Target, a DUF2188 domain-containing protein from Bacteroidota: MRRFHLTPVFQFWLLKEDGDKTSYKVFKTNKKIAIKKCAEELNLLGSGVSLIIHKRDGKFQEERTYPRKADPKSSPG

Starting binder, a nanobody (VHH): QVQLVESGGGSVQPGESLRLSCQASGRTFSLMTMAWYRQAPGKQRELVARIDTRGRTTYGDSAWGRFTISRDNTRNTVYLQMTSLNVEDTAVYYCNGVLWDPDDPGTADVYWGRGTQVTVSS

In silico complex, binder last:
């Protein structure tokens, strides 16, 4: 499973995939908005991915998995 | 997704010149602010030169008067012309690109090349 981290850098939030040495996304927003934008990006990838969300001090806060989807058994597909 | 590939590094003697090139993949080069950074062993990565989408340039203290950044949007390429090189210019030189979302100014994609070595020694 691909794994991403949302980490604080100065006044910004940085979204980076583990092992990617060449690219990342930066959000000049508060944490709530940055998490929402991560969800928008990661929901579009078409396969399951993990997001590790960090606190302002850099420590682990929580892990989320994307995409989020409706109950498959109740939705004709 | 943008990939940046540097070229033009090598070994030269003090006082000589080098021209670095960085070619970007994809269709967004003209929308990106491009820059060159460098990192010498044991030192932090530092800005050398930056060029925005309108062609405006900014130079780091180490590059003042000796280096010129330029871009060619038809070739998706940014250049660093380095003159009057000295041993303190020895470093890995990295191409950097920043793509700001015009509809969301709080969001940017940041891209780095893998670097090209420049060595200045007598």
């Amino acid at each position: 499973m691909r794994r991403f981290h949302l980490t604080p850098v100065f006044q910004f939030w940085l979204l980076k995939e583990d092992g990617d040495k060449t690219s990342y996304k930066v959000f000049k927003t508060n944490k709530k908005i940055a998490i929402k934008k991560c969800a928008e990006e990661l929901n579009l990838l078409g396969s399951g991915v993990s997001l590790i969300i960090h606190k302002r001090d850099g420590k682990f806060q929580e892990e989320r998995t994307y995409p989020r989807k409706a109950d498959p058994k109740s939705s004709p597909g | 997704q943008v990939q940046l590939v540097e070229s033009g590094g090598g070994s030269v003697q003090p006082g000589e010149s080098l021209r670095l090139s960085c070619q970007a993949s994809g269709r967004t080069f003209s929308l990106m602010t491009m820059a060159w950074y460098r990192q010498a062993p044991g030192k932090q990565r530092e800005l050398v030169a930056r060029i925005d989408t309108r062609g405006r340039t900014t130079y780091g203290d180490s590059a003042w008067g000796r280096f010129t950044i330029s871009r060619d949007n038809t070739r998706n390429t940014v250049y660093l012309q380095m003159t009057s090189l000295n041993v303190e210019d020895t470093a890995v030189y990295y191409c950097n690109g920043v793509l700001w979302d015009p509809d969301d100014p709080g969001t940017a994609d940041v891209y780095w090349g893998r670097g090209t070595q420049v060595t200045v020694s007598s």

Residues are numbered sequentially along each chain, not by an antibody scheme. Nothing here is measured in a lab: both the structures and the effects of replacements are computed.

The site is a target strand running from Ser23 to Phe27, flanked by the loop residues Lys21, Thr22, Lys28 and Thr29, with Lys37 on a nearby helix. The nanobody lays its CDR3 loop alongside this strand, as if extending a sheet. Binder residues Gly106, Ala108, Val110 and framework Trp112 form backbone-to-backbone hydrogen bonds with target Lys28, Val26, Tyr24 and Thr22, respectively. Between them, the binder's Thr107 rests on Lys25 and Phe27, its Asp109 forms a salt bridge with Lys25, and its Tyr111 lies against Ser23. Earlier in CDR3, Asp104 pairs with target Lys37 and Trp100 touches target Lys28.

## Mutant 1: V110P

Under V110P, interaction with the target is predicted to be strongly disfavoured. The binder's Val110 both hydrogen-bonds through its backbone to target Tyr24 and packs against it, whereas the proline mutant cannot be placed on the target with confidence. Proline lacks a backbone NH and fits poorly within strands, so it probably disrupts the pairing. The starting design stays.

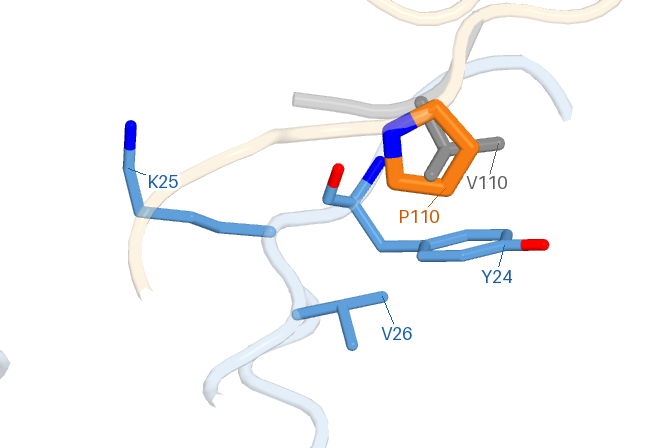
V110P, laid onto the earlier design's pose near target Tyr24, Lys25 and Val26, with the old side chain gray, the new one orange and target residues blue. Throughout, dashed lines are the polar contacts of just the one model drawn; the discussion ignores those that don't recur across predictions.

## Mutant 2: D104N

Following D104N, the binder is expected to bind about as tightly as the starting design. The salt bridge from CDR3 Asp104 to target Lys37 gives way to a hydrogen bond and packing with the same lysine. A neutral acceptor of similar size seems to serve as well as the charge. Asp104 is kept.

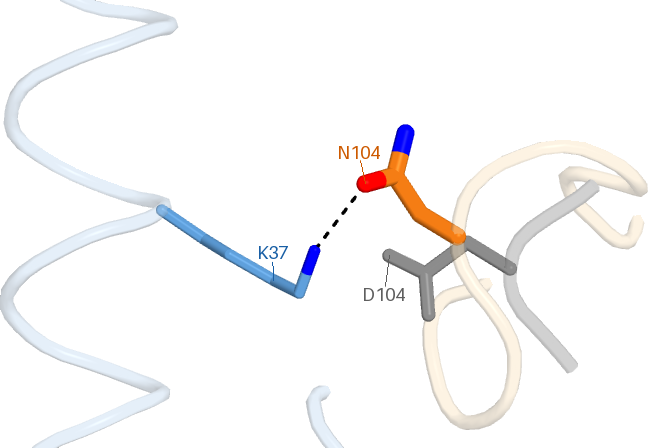
D104N beside target Lys37.

## Mutant 3: A108V

Checked in silico, A108V looks like an upgrade. Binder position 108 keeps its backbone bond to target Val26 and gains no contact of its own, although the binder's Trp112 now packs against target Tyr24. Valine branches at its first side-chain carbon and favours an extended backbone more than alanine does, so it may steady the paired stretch of CDR3. This mutant becomes the best design so far.

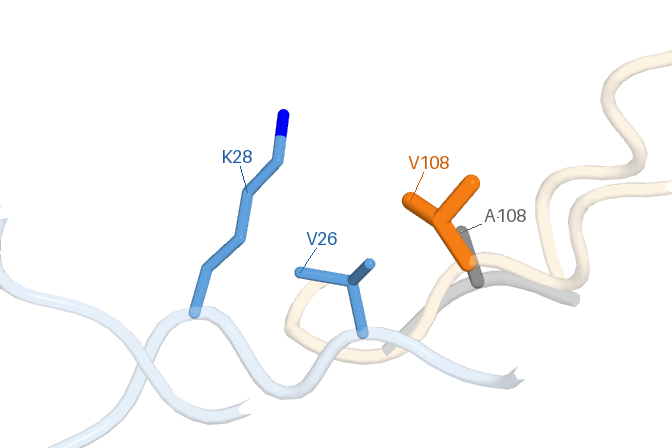
A108V near target Val26 and Lys28.

## Mutant 4: G106Q

With G106Q, the predicted interaction is favoured. Gly106 of CDR3 offers only its backbone bond to target Lys28; glutamine keeps that bond and also lies against target Thr29. Meanwhile, the binder's Thr107 loses touch with target Lys25. The added surface and the removal of a very flexible glycine could both help. G106Q is carried forward alongside A108V.

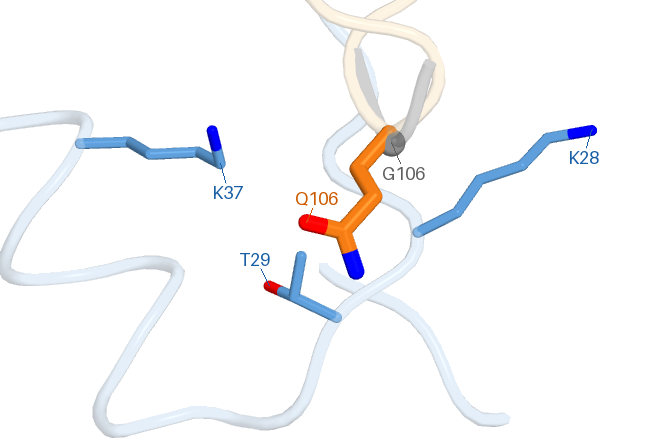
G106Q with target Lys28, Thr29 and Lys37.

## Mutant 5: V110M

Following V110M, the binder is predicted to bind far less tightly than the best design so far. Methionine retains both the backbone bond and the packing with target Tyr24, so the contacts do not explain the drop. Perhaps a long, flexible side chain supports the binder's strand less well than compact valine. Val110 stays.

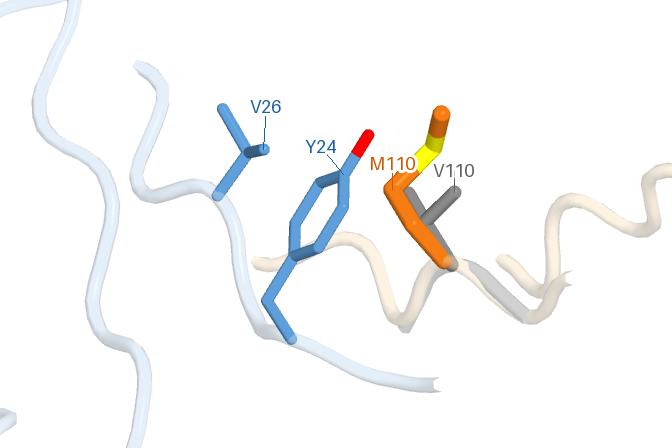
V110M beside target Tyr24 and Val26.

## Mutant 6: V110T

In silico, V110T looks like a large downgrade. Threonine has nearly the shape of the binder's valine and makes the same contacts with target Tyr24, but trades a methyl group for a hydroxyl. Branching alone is evidently insufficient, and a polar group so close to the backbone may sit badly against the tyrosine. The replacement is dropped.

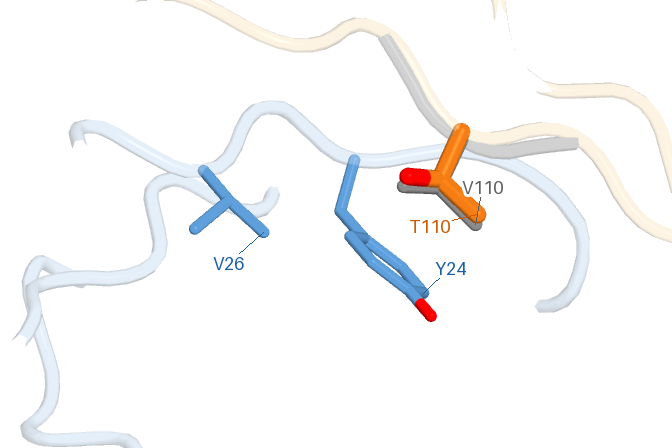
V110T next to target Tyr24 and Val26.

## Mutant 7: Q106D

Under Q106D, the modelled interaction is disfavoured. Like the binder's glutamine, aspartate bonds through its backbone to target Lys28 and touches Thr29, but it forms no salt bridge despite the lysines nearby. With the contacts unchanged, one possible cause is the cost of placing a short, charged side chain at the interface without a partner. Gln106 remains.

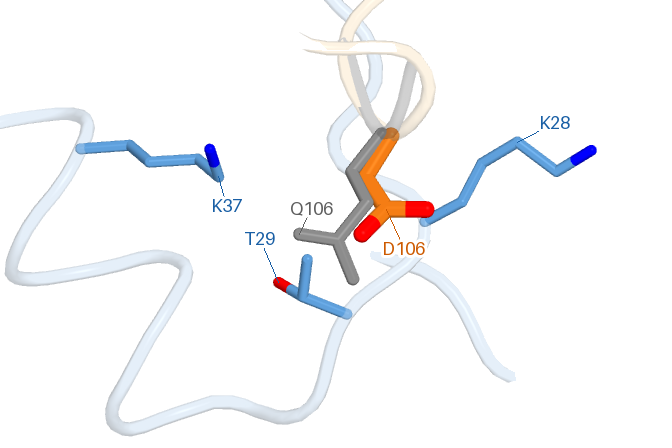
Q106D with target Lys28, Thr29 and Lys37.

## Mutant 8: V110S

After V110S, predicted binding is much weaker than for the best design so far. Serine keeps valine's contacts with target Tyr24 and adds a hydrogen bond to it, while the binder's Trp112 gains packing on target Thr22. These extras apparently cannot make up for the lost nonpolar bulk, which shows that more contacts need not mean a better design. Valine is retained.

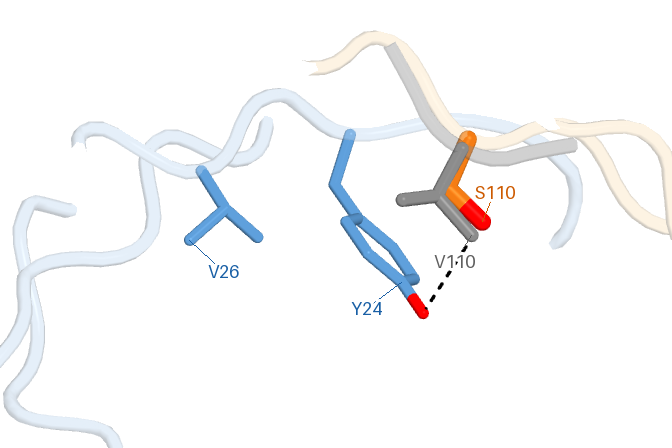
V110S beside target Tyr24 and Val26.

## Mutant 9: T107L

Tested computationally, T107L looks like a major downgrade. Thr107 of CDR3 rests on target Phe27, and leucine reaches both Phe27 and Lys25. Leucine against an aromatic ring sounds attractive, and the contacts give no reason for the loss. It may crowd this spot, or lack the strand preference that threonine provides. Thr107 stays.

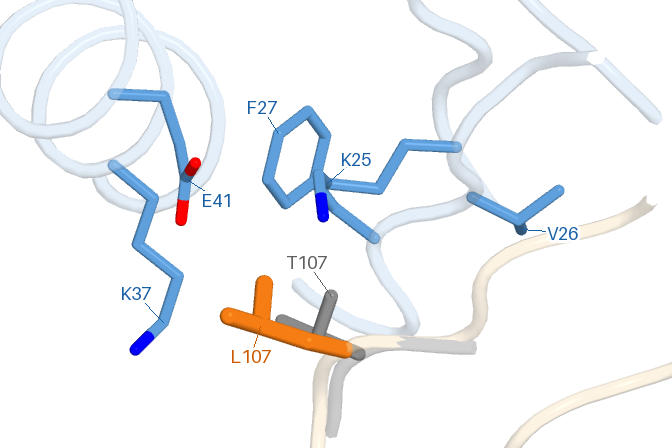
T107L among target Lys25, Val26, Phe27, Lys37 and Glu41.

## Mutant 10: D109F

Under D109F, the interaction is predicted to be essentially unaffected. The binder gives up its salt bridge to target Lys25, and the phenylalanine ring packs against that lysine instead. Lysine has a long hydrocarbon stem beneath its charged tip, so a ring can plausibly compensate for the lost ion pair. The best design so far is unchanged.

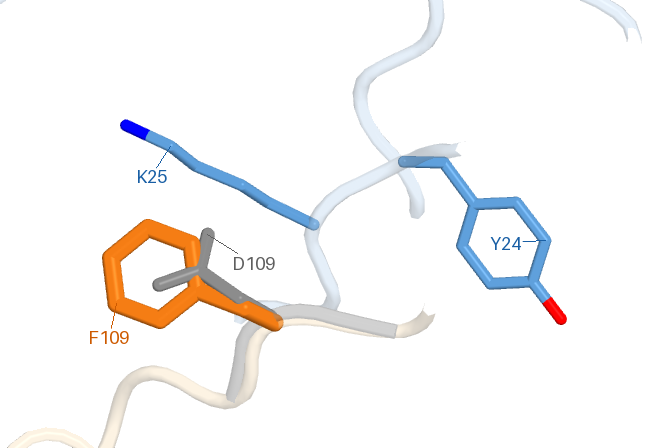
D109F near target Tyr24 and Lys25.

## Mutant 11: D109Y

Following D109Y, the binder should, by prediction, bind about as tightly as the best design so far. Tyrosine also exchanges the salt bridge for packing on target Lys25, and the hydrogen bond from binder Trp112 to target Tyr24 disappears. The added hydroxyl finds no target partner and offers no evident advantage. This mutant is not taken forward.

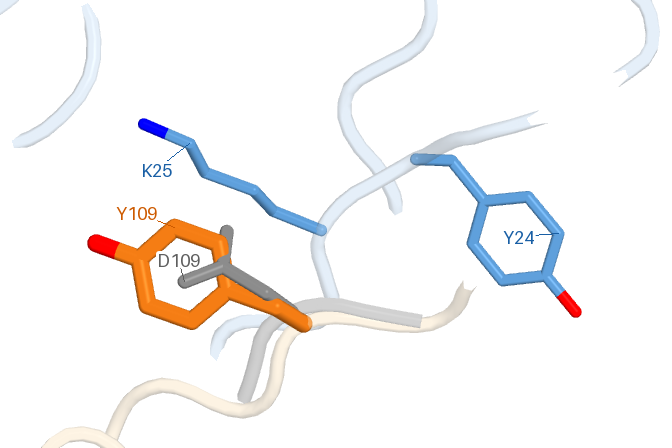
D109Y near target Tyr24 and Lys25.

## Mutant 12: Q106W

Checked in silico, Q106W looks like a wash. Tryptophan preserves the binder's backbone bond to target Lys28 and its contact with Thr29, and also leans on Lys28. This end of the strand seems to have room for a large uncharged side chain, without rewarding bulk beyond that of glutamine. Gln106 is kept.

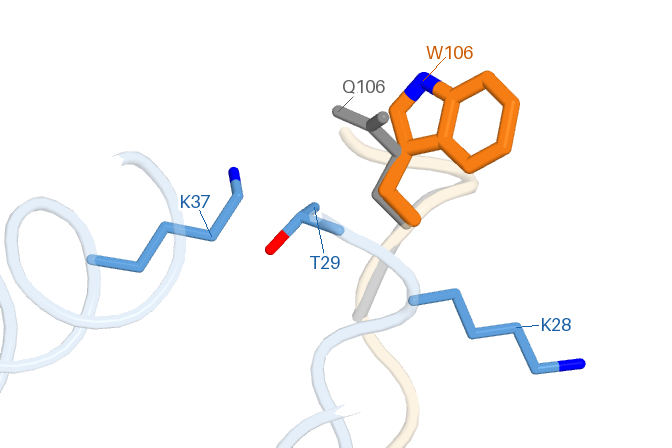
Q106W with target Lys28, Thr29 and Lys37.

## Mutant 13: V110D

With V110D, the computed interaction is heavily disfavoured. Where the binder's valine bonds to and packs against target Tyr24, aspartate leaves the complex without a reliable predicted arrangement. It removes nonpolar surface, introduces a charge and is a poor strand former, any of which could unsettle the pairing. The mutant is discarded.

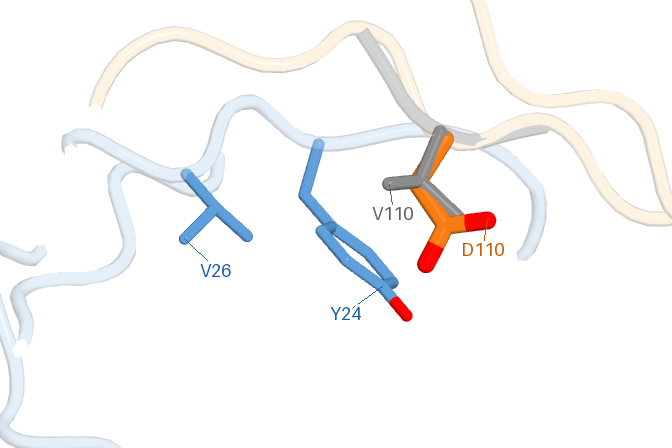
V110D, laid onto the earlier design's pose beside target Tyr24 and Val26.

## Mutant 14: V108I

Following V108I, expected binding is about as tight as that of the best design so far. Isoleucine keeps the binder's backbone bond to target Val26 and reaches far enough to touch Lys28. Both residues are branched strand formers, so the tie fits the idea that position 108 mainly supports backbone shape. Val108 stays.

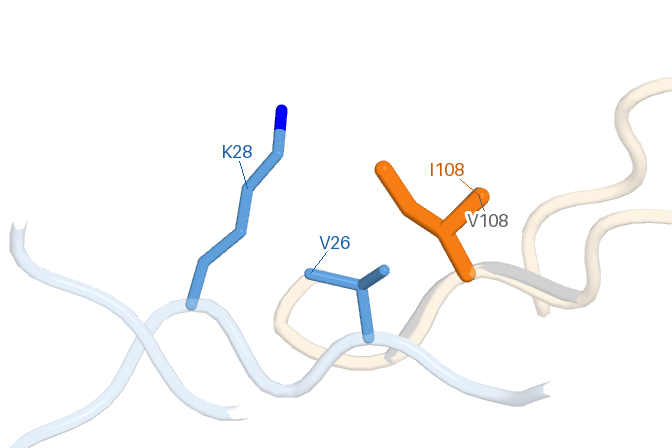
V108I near target Val26 and Lys28.

## Mutant 15: V110Y

In silico, V110Y comes out about even. Tyrosine keeps both of valine's contacts with target Tyr24 and extends to Val26. Elsewhere in the binder, Gln106 gains a hydrogen bond to the backbone of target Lys28, while Trp112 loses its bond to Tyr24. A rigid, strand-friendly ring, with its hydroxyl far from the backbone, may supply what methionine and the small polar residues cannot. Without a gain, Val110 remains.

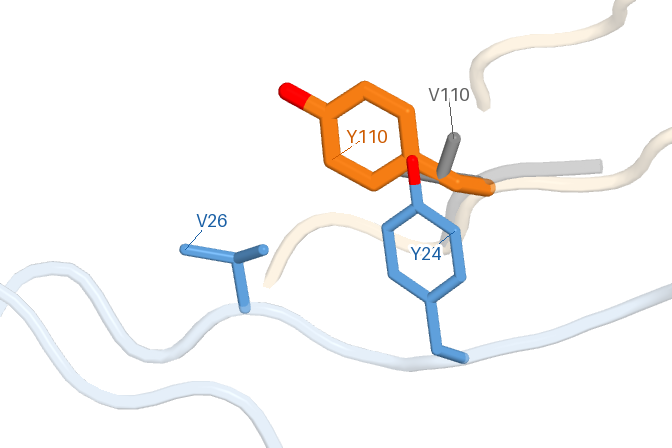
V110Y beside target Tyr24 and Val26.

## Mutant 16: D109H

Under D109H, interaction with the target is predicted to be favoured. Histidine packs on target Lys25 in place of the salt bridge, and binder Trp112 loses its hydrogen bond to target Tyr24. Tyrosine produces the same changes without a gain, so contacts alone cannot account for the difference. A smaller, more polar ring may simply suit the lysine better. D109H joins the best design so far.

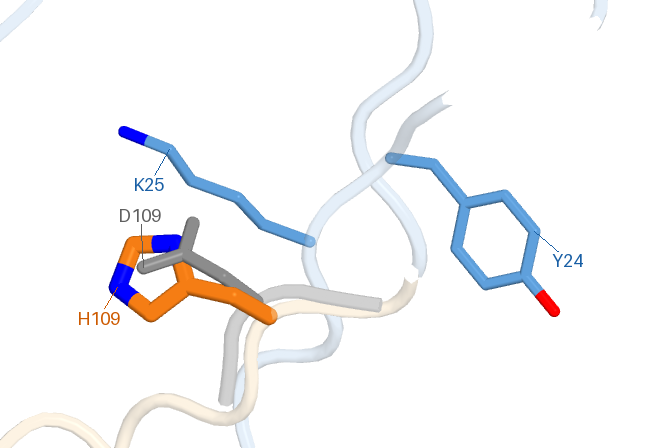
D109H near target Tyr24 and Lys25.

## Mutant 17: D104R

After D104R, the binder is predicted to bind less tightly. The salt bridge to target Lys37 is lost and arginine finds no stable contact, although binder Gln106 gains a hydrogen bond to the backbone of target Lys28. Unlike aspartate or asparagine, arginine cannot accept a side-chain hydrogen bond from lysine, and its positive charge probably repels it. Asp104 stays.

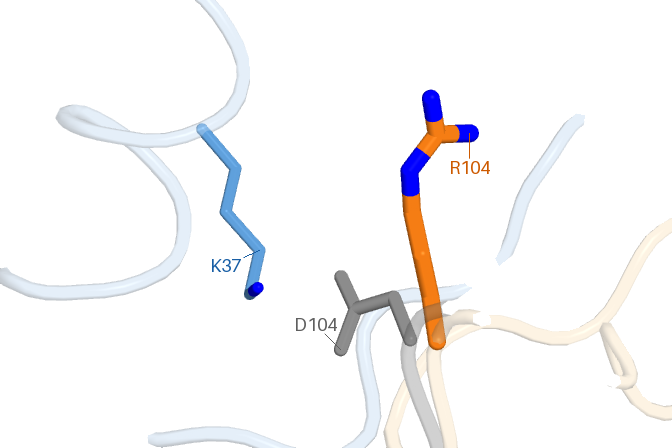
D104R near target Lys37.

## Mutant 18: W100I

Checked by computation, W100I looks like an upgrade. By this stage Trp100 of CDR3 only grazes target Lys28, and isoleucine makes no lasting target contact. The benefit is therefore likely to be indirect: a smaller, branched residue may help the loop settle into its bound shape. The replacement is kept.

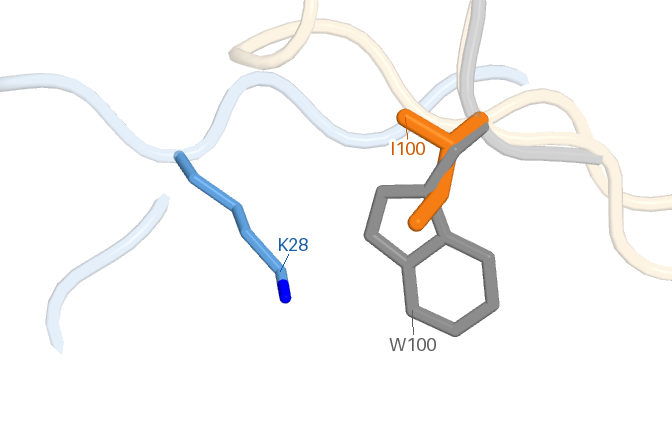
W100I near target Lys28.

The best design overall carries W100I+G106Q+A108V+D109H: QVQLVESGGGSVQPGESLRLSCQASGRTFSLMTMAWYRQAPGKQRELVARIDTRGRTTYGDSAWGRFTISRDNTRNTVYLQMTSLNVEDTAVYYCNGVLIDPDDPQTVHVYWGRGTQVTVSS

It is predicted to bind far better than the starting nanobody, and its interface is modelled with confidence. All four backbone pairings persist. In this model the binder's Val108 also packs on target Lys28, its Trp112 rests on Thr22, and its framework Gln1 hydrogen-bonds to Ser23.

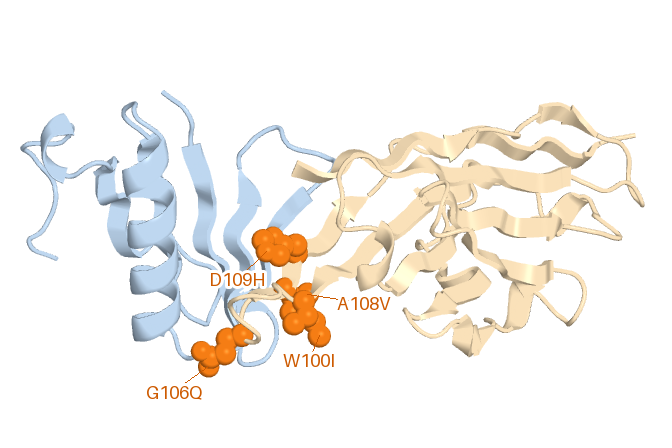
The whole final complex, with the target pale blue, the binder pale orange and the side chains that differ from the start as orange spheres.

The predictions favour a binder that pairs with the target's strand through positions 106, 108, 110 and 112, with side chains that support this extended shape. Binder position 110, facing target Tyr24, is the most demanding of those explored: valine or tyrosine suits it, while proline, aspartate, serine, threonine and methionine all cost heavily. Position 108, opposite target Val26, favours a branched hydrophobic residue, and position 107 does much better with threonine than leucine against target Phe27. At 106, beside target Lys28 and Thr29, a sizeable uncharged residue such as glutamine or tryptophan is preferred, and glycine and aspartate are best avoided.

The target's lysines do not demand acidic partners in these models. Lys25 accepts a ring at binder position 109, with histidine the best tried, and Lys37 accepts aspartate or asparagine at 104 but disfavours arginine. At the margin, binder position 100 does better with isoleucine than tryptophan. Throughout, the predictions reward a well-supported strand and well-matched side chains more than added contacts.